An aspartate in a helix of a Mesorhizobium amidohydrolase sits at the center of this binding site, where it meets both an arginine side chain and a stretch of backbone from the CDR3 loop of a nanobody.

Target amidohydrolase: MSNFVLIENGVVVQSDRTGDQPGGFTAAPEEVCPGYLFDGQIFTAPDPSPPERPMVPKSVVQARIIEAGKMPDAYAALTQNAVYFARWFAPDRPEVYCDDPDAIQLVTALGLDPNAILAPA

Starting nanobody: DVQLVESGGGLVNPGGSLRLSCAASGRTFSSLLMGWFRQAPGKEREFVVAIDSDGFTDDAVSLEGRFTISRDNAKNTVYLQINSLRPEDTAVYYCASRRSGTLMLGLNAKNMDYWGQGTLVTVSS

A model of the two together, with the target as the first chain:
């Protein structure tokens, strides 16, 4: 795996993964990205890895919205833009993150509690 | 945590073009929604354009497609191409990010998690 980085004052400021080493760039492990620290030997991450985020099936979310009597309003919101419709109902993306900011806004606009509607199944 | 650094602002003539860059730090760049906002003197910060982790874009209708966003996950960088510049485009342009969602709702300043320092674009005659 090819990753090349530009380092300024001990900090990675740019990465290039296109396969060719640009002039002035240093080879780096795959995980290294801007913000990493470099002491001349070792790259150090600025932060720990993010925690895993729970998901809930969209079918469960829709069932909860139906049970709350708000599915006609949700349908109107999801079909106001054909791309929203296509993305929400895409069969290869059957789940949504419980903390999905778009889903939270949709549920809130329906007058429903996102913590209830988007809770894990 | 994500750090965002804009560059590429400057003085341009009306009708000209400019490309702004935003370098992002952190391990999650490829999973972020990246957006551009702007704030003209005496006005509120307003949405310009965004690109989600899948490469889908949404732009402010009033800007008539003159603003194009792109991302390069290999370089952890997002770009804003501004064409047919007008004096009313004079503003400080901000790079912003949040988690990508299923849709692109709520693209307003209060819903963004991280902000850059801004870069000034001045359009003059």
């Amino acid at each position: 795996m090819s990753n090349f980085v530009l380092i300024e004052n001990g900090v990675v400021v740019q990465s290039d993964r296109t396969g060719d080493q640009p002039g002035g760039f240093t080879a780096a492990p795959e995980e290294v990205c801007p913000g990493y620290l470099f002491d001349g030997q070792i790259f150090t991450a600025p932060d720990p890895s993010p925690p895993e985020r729970p998901m809930v099936p969209k079918s469960v979310v829709q069932a909860r919205i139906i049970e709350a009597g708000k599915m006609p309003d949700a349908y109107a919101a999801l079909t106001q833009n054909a791309v929203y419709f296509a993305r929400w109902f895409a069969p290869d993306r059957p789940e949504v993150y419980c903390d999905d900011p778009d889903a939270i806004q949709l549920v809130t606009a329906l007058g429903l509690d996102p913590n209830a509607i988007l809770a894990p199944a | 945590d994500v750090q965002l650094v804009e560059s590429g602002g400057g003085l341009v003539n009306p009708g000209g073009s400019l490309r702004l860059s935003c370098a992002a730090s952190g391990r999650t760049f490829s999973s972020l929604l990246m957006g551009w906002f702007r704030q003209a003197p005496g006005k509120e910060r307003e949405f310009v354009v965004a690109i989600d982790s899948d490469g889908f874009t949404d732009d402010a209708v009033s800007l008539e497609g003159r603003f194009t966003i792109s991302r390069d996950n290999a370089k952890n960088t997002v770009y804003l191409q501004i064409n047919s510049l007008r004096p009313e485009d004079t503003a400080v342009y901000y790079c912003a990010s949040r988690r990508s969602g299923t849709l692109m709702l709520g693209l307003n300043a209060k819903n963004m998690d991280y902000w850059g320092q801004g870069t000034l674009v001045t359009v003059s005659s």

All structures and effects on binding here are computational predictions, and none is measured. Residues are numbered sequentially along each chain, without an antibody numbering scheme.

The aspartate is target D102. At the start, it forms a salt bridge with binder R98 and backbone hydrogen bonds with binder residues 102 to 105. In the binder's CDR2, D52 and D54 pair with target R87 and R93, respectively, and F56 rests against target V83.

The first variant is T102I, in CDR3. The binder's threonine lies against target W88, hydrogen-bonds to D100, and makes backbone hydrogen bonds with R87, D100 and D102. With T102I, the predicted affinity for the target rises. The pose shifts, and isoleucine keeps the backbone bonds while packing against target R87, W88 and D100. Its added nonpolar surface seems to be worth more than the lost hydroxyl. This variant becomes the working design.

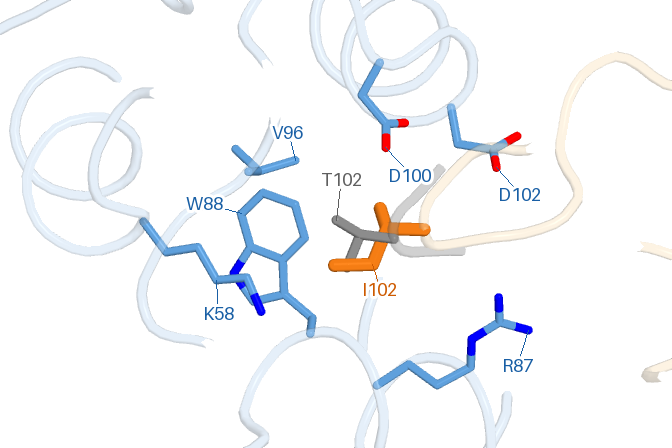
T102I is shown near target R87, W88, D100 and D102, with the old side chain gray, the new one orange and target residues blue. Dashes in these pictures mark polar contacts in a single prediction; the description keeps to bonds found in a majority of the models.

In CDR1, R27I replaces an arginine that forms a salt bridge with target D47. In the event of this mutation, affinity is expected to stay about the same. Isoleucine finds no lasting contact, which suggests that the bridge contributes little, as is common for ion pairs exposed to water. The working design keeps R27.

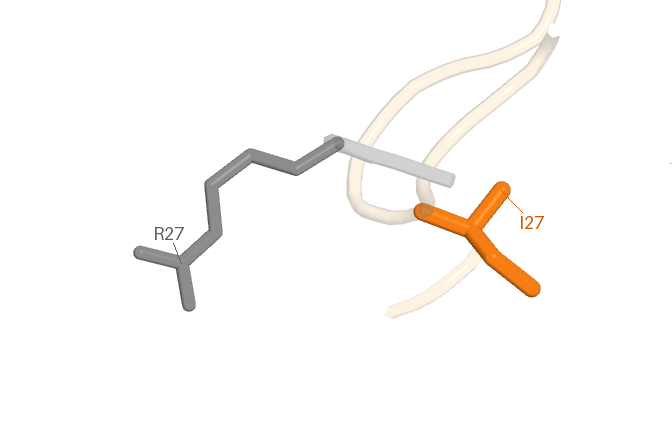
R27I is shown with the old binder laid onto the new pose and no target residue near enough to draw.

F56I/I102F exchanges aromatic and aliphatic side chains between two loops. Binder F56 now leans on target R87, while I102 contacts target R87, W88, D100 and D102. For the binder carrying this pair, the modelled association is strongly disfavored relative to the working design. No reliable pose emerges, and this variant alone cannot assign the loss to either mutation. Neither is kept.

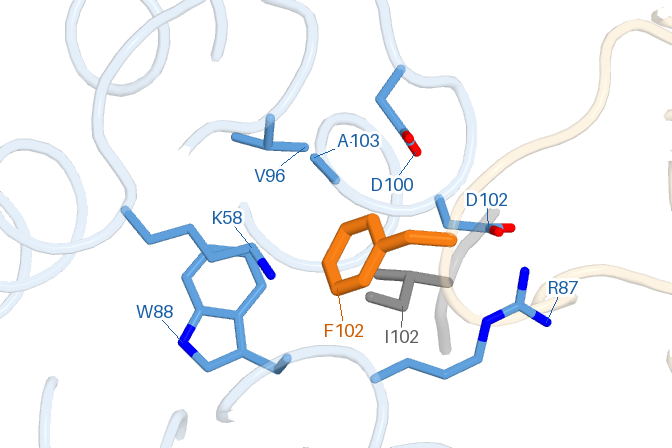
The I102F mutation of the pair is shown near target R87, W88, D100 and D102.

M104F alters a CDR3 methionine that makes a backbone hydrogen bond with target Y84. Applied to the working design, it is predicted to yield a looser binder. Phenylalanine only grazes target Y84 and D102, although binder L105 gains packing against D102. The rigid ring may pull the backbone away from its hydrogen-bonding position. M104 stays.

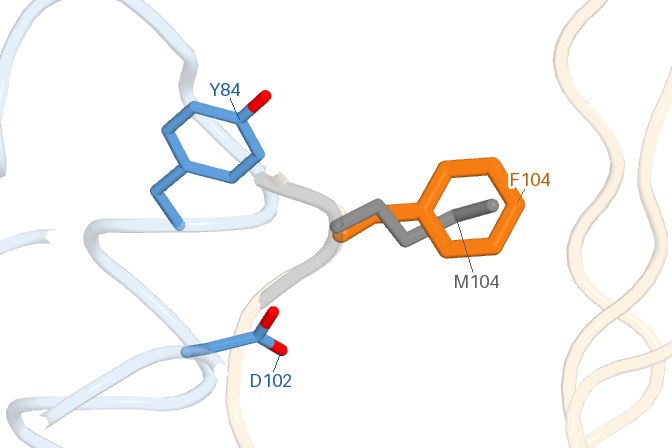
M104F is shown beside target Y84 and D102.

I102F on its own replaces the isoleucine that lies against target R87, W88 and D100. If the binder undergoes this mutation, its complex is expected to form far less readily. Again the binder cannot be placed with confidence. Since threonine and isoleucine both fit, the ring is probably too bulky, or the loop needs a β-branched residue here. I102F is thus enough to account for the earlier pair's result, leaving the effect of F56I unknown. I102 is retained.

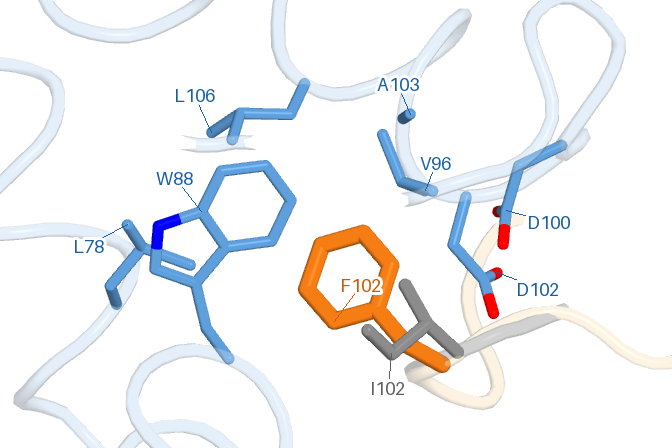
I102F is shown among target L78, W88, D100, D102 and L106.

R98W changes the CDR3 arginine that lies along target P101 and pairs with target D102. With R98W, the computed affinity falls sharply. There is no dependable pose to inspect, but tryptophan cannot supply the charge for the salt bridge, and its bulk may add to the cost. The mutation is dropped.

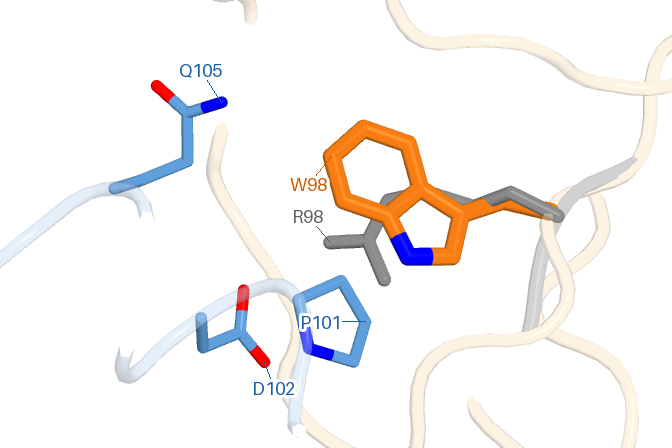
R98W is laid onto the earlier design's pose, near target P101, D102 and Q105.

F56L replaces the CDR2 ring that rests on target R87. In the event of F56L, affinity is predicted to increase. Leucine touches both V83 and R87 of the target, and binder M104 gains packing against target Y84. A smaller, more flexible hydrophobic side chain may settle more easily onto this helical surface. F56L joins T102I in the working design.

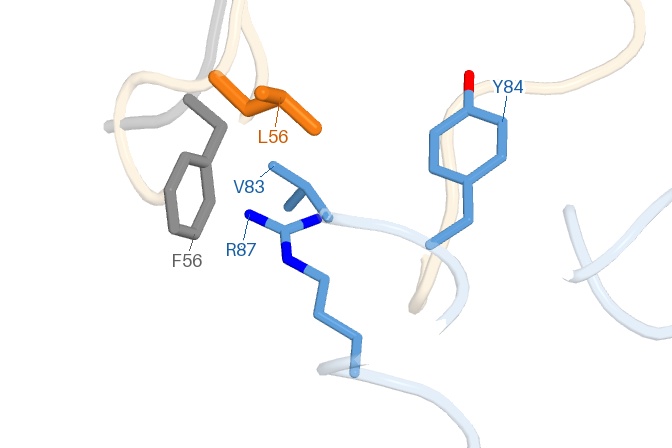
F56L is shown with target V83, Y84 and R87.

Late in CDR3, N111H replaces an asparagine hydrogen-bonded to target Q105. For the binder carrying N111H, the predicted association is on par with the working design. Histidine makes only faint contact with Q105, while binder L105 comes to rest against that glutamine. Either the hydrogen bond matters little or the new packing offsets its loss. N111 remains.

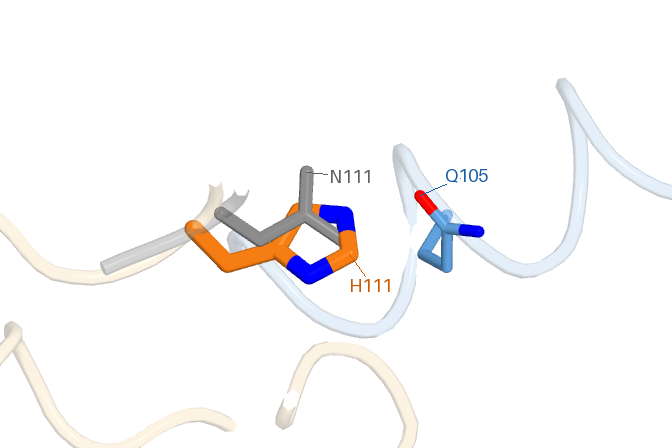
N111H is shown beside target Q105.

G101W/N111S changes the same asparagine together with a CDR3 glycine that makes a backbone hydrogen bond with target D102. Applied together, these mutations are expected to yield a much looser binder. The bound arrangement becomes uncertain. Because position 111 tolerates histidine, suspicion falls on tryptophan crowding the glycine's place in the loop, but neither mutation is tested alone. Both are discarded.

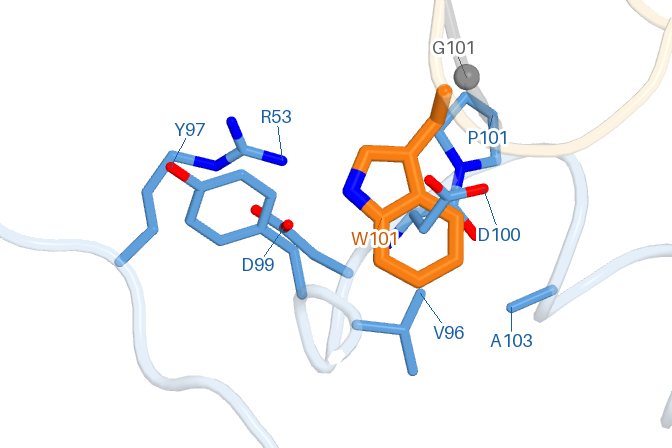
G101W is laid onto the earlier design's pose, near target R53, V96, Y97, D99, D100 and P101.

S100Q/L103F also lies within CDR3. Binder S100 brushes target P101, while L103 packs against target Y84 and D102 and makes a backbone hydrogen bond with the latter. If the binder undergoes both mutations, its complex is predicted to form more readily. F103 preserves the leucine's contacts and also reaches target L78 and W88, whereas Q100 only skims target R87 and P101. Binder L105 trades contact with target L106 for D102, binder M104 loses its packing against Y84, and binder N111 loses its bond to Q105. Fuller coverage of a hydrophobic patch by the ring is a plausible explanation, though the two mutations are not separated. Both enter the working design.

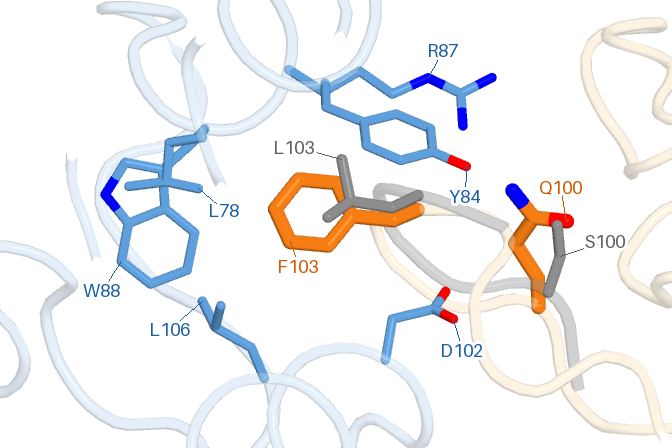
S100Q/L103F is shown near target L78, Y84, R87, W88 and D102, with the old binder laid onto the new pose.

D52E lengthens the CDR2 aspartate that pairs with target R87. With D52E, the modelled affinity falls steeply. Glutamate keeps the salt bridge, but the pose moves. Binder D54, by now also paired with R87, loses that bridge, and binder R98 gives up its packing against target P101 as R99 takes it on. The backbone bond of binder M104 switches from target Y84 to D102. The extra methylene apparently preserves its own ion pair at the expense of the surrounding fit. D52 stays.

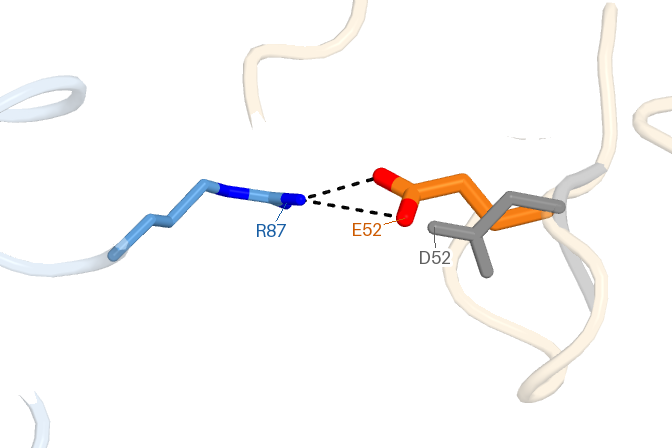
D52E is shown beside target R87, with the old binder laid onto the new pose.

R98I puts a branched hydrocarbon in place of the arginine that contacts target P101 and D102. In the event of R98I, affinity is expected to decrease greatly. No trustworthy pose results. Isoleucine is much smaller than tryptophan, so the missing salt bridge explains the two results better than bulk does. The working design is unchanged.

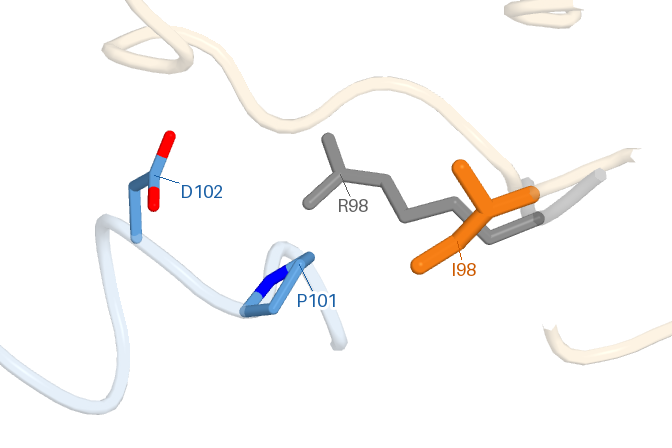
R98I is shown with target P101 and D102.

D52L replaces the aspartate bridged to target R87 with an uncharged side chain of similar shape. For the binder carrying D52L, the computed association is heavily disfavored. Leucine scarcely meets R87, and the salt bridge is gone. Taken with D52E, this suggests that the position needs both negative charge and short reach. The aspartate is kept.

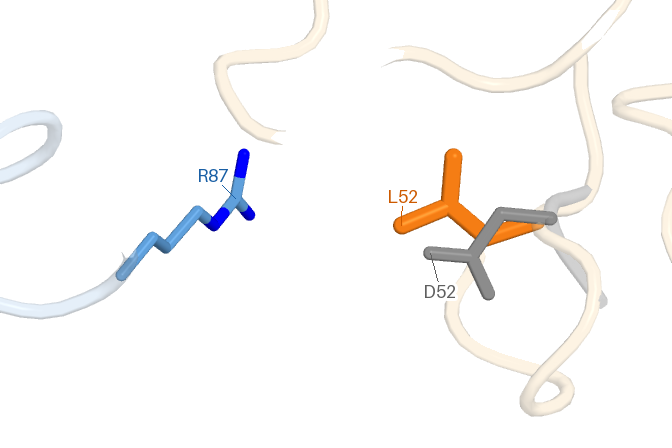
D52L is shown next to target R87, with the old binder laid onto the new pose.

R98L substitutes leucine for the arginine that rests on target P101 and bridges to D102. Applied to the working design, it is predicted to yield a far looser binder. The pose is again unresolved. Leucine lacks isoleucine's β-branch yet also fares badly, which points once more to the loss of arginine's charged group. R98 remains.

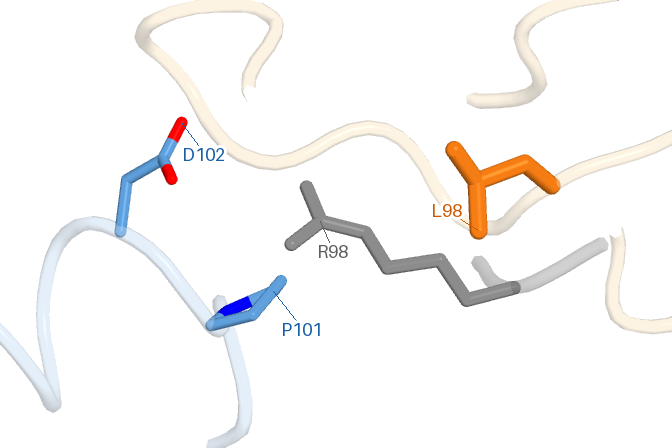
R98L is shown with target P101 and D102.

M104Q puts a polar side chain of similar length in place of the methionine that has a backbone bond with target Y84. If the binder undergoes M104Q, its complex is expected to form much less readily. Like phenylalanine, glutamine loses that bond and sits only lightly against target Y84 and D102. Methionine, being both flexible and nonpolar, may support the loop's shape, although the contacts do not explain why glutamine costs so much. The mutation is not adopted.

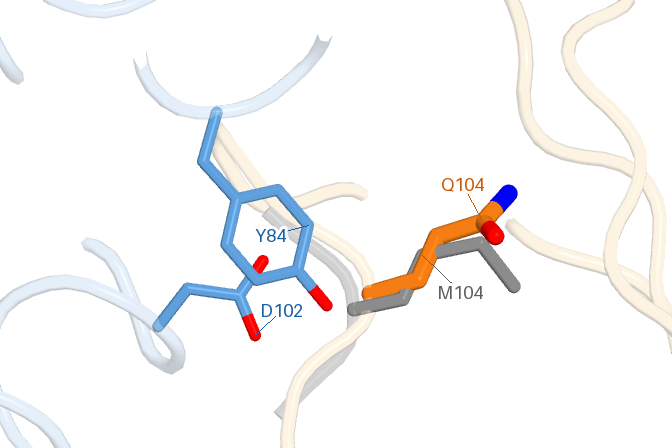
M104Q is shown beside target Y84 and D102.

The best design overall carries F56L/S100Q/T102I/L103F. It is predicted to bind far better than the starting nanobody, and its interface is modelled with moderate confidence.

Final nanobody: DVQLVESGGGLVNPGGSLRLSCAASGRTFSSLLMGWFRQAPGKEREFVVAIDSDGLTDDAVSLEGRFTISRDNAKNTVYLQINSLRPEDTAVYYCASRRQGIFMLGLNAKNMDYWGQGTLVTVSS

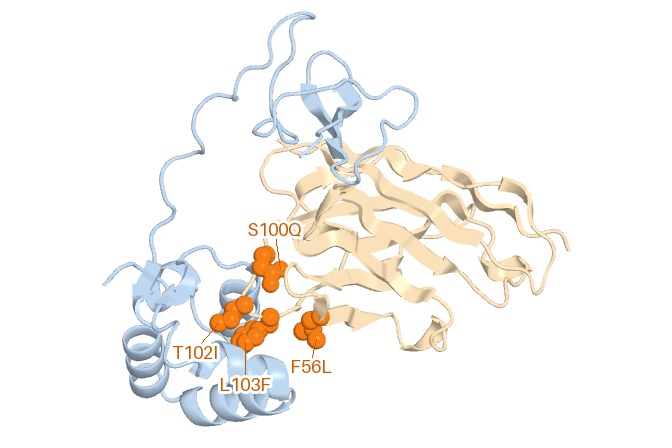
The final complex is shown with the target pale blue, the binder pale orange and the side chains that differ from the start as orange spheres.

The predictions favor a binder with two charged anchors: arginine at position 98 for target D102, and aspartate at position 52 for target R87, accompanied there by binder D54. They also favor a CDR3 that keeps its backbone hydrogen bonds with target Y84, R87, D100 and D102, with methionine at position 104. Around this polar framework, the preferred side chains are hydrophobic and closely sized: isoleucine at 102 against target W88, leucine at 56 against target V83, and phenylalanine at 103, tested only alongside Q100, against target L78, Y84 and W88. Binder positions 27 and 111 appear more forgiving. The changes to avoid are a hydrophobic replacement of either anchor, a longer acid at 52, phenylalanine at 102 or 104, glutamine at 104 and, less certainly, a bulky residue in place of G101.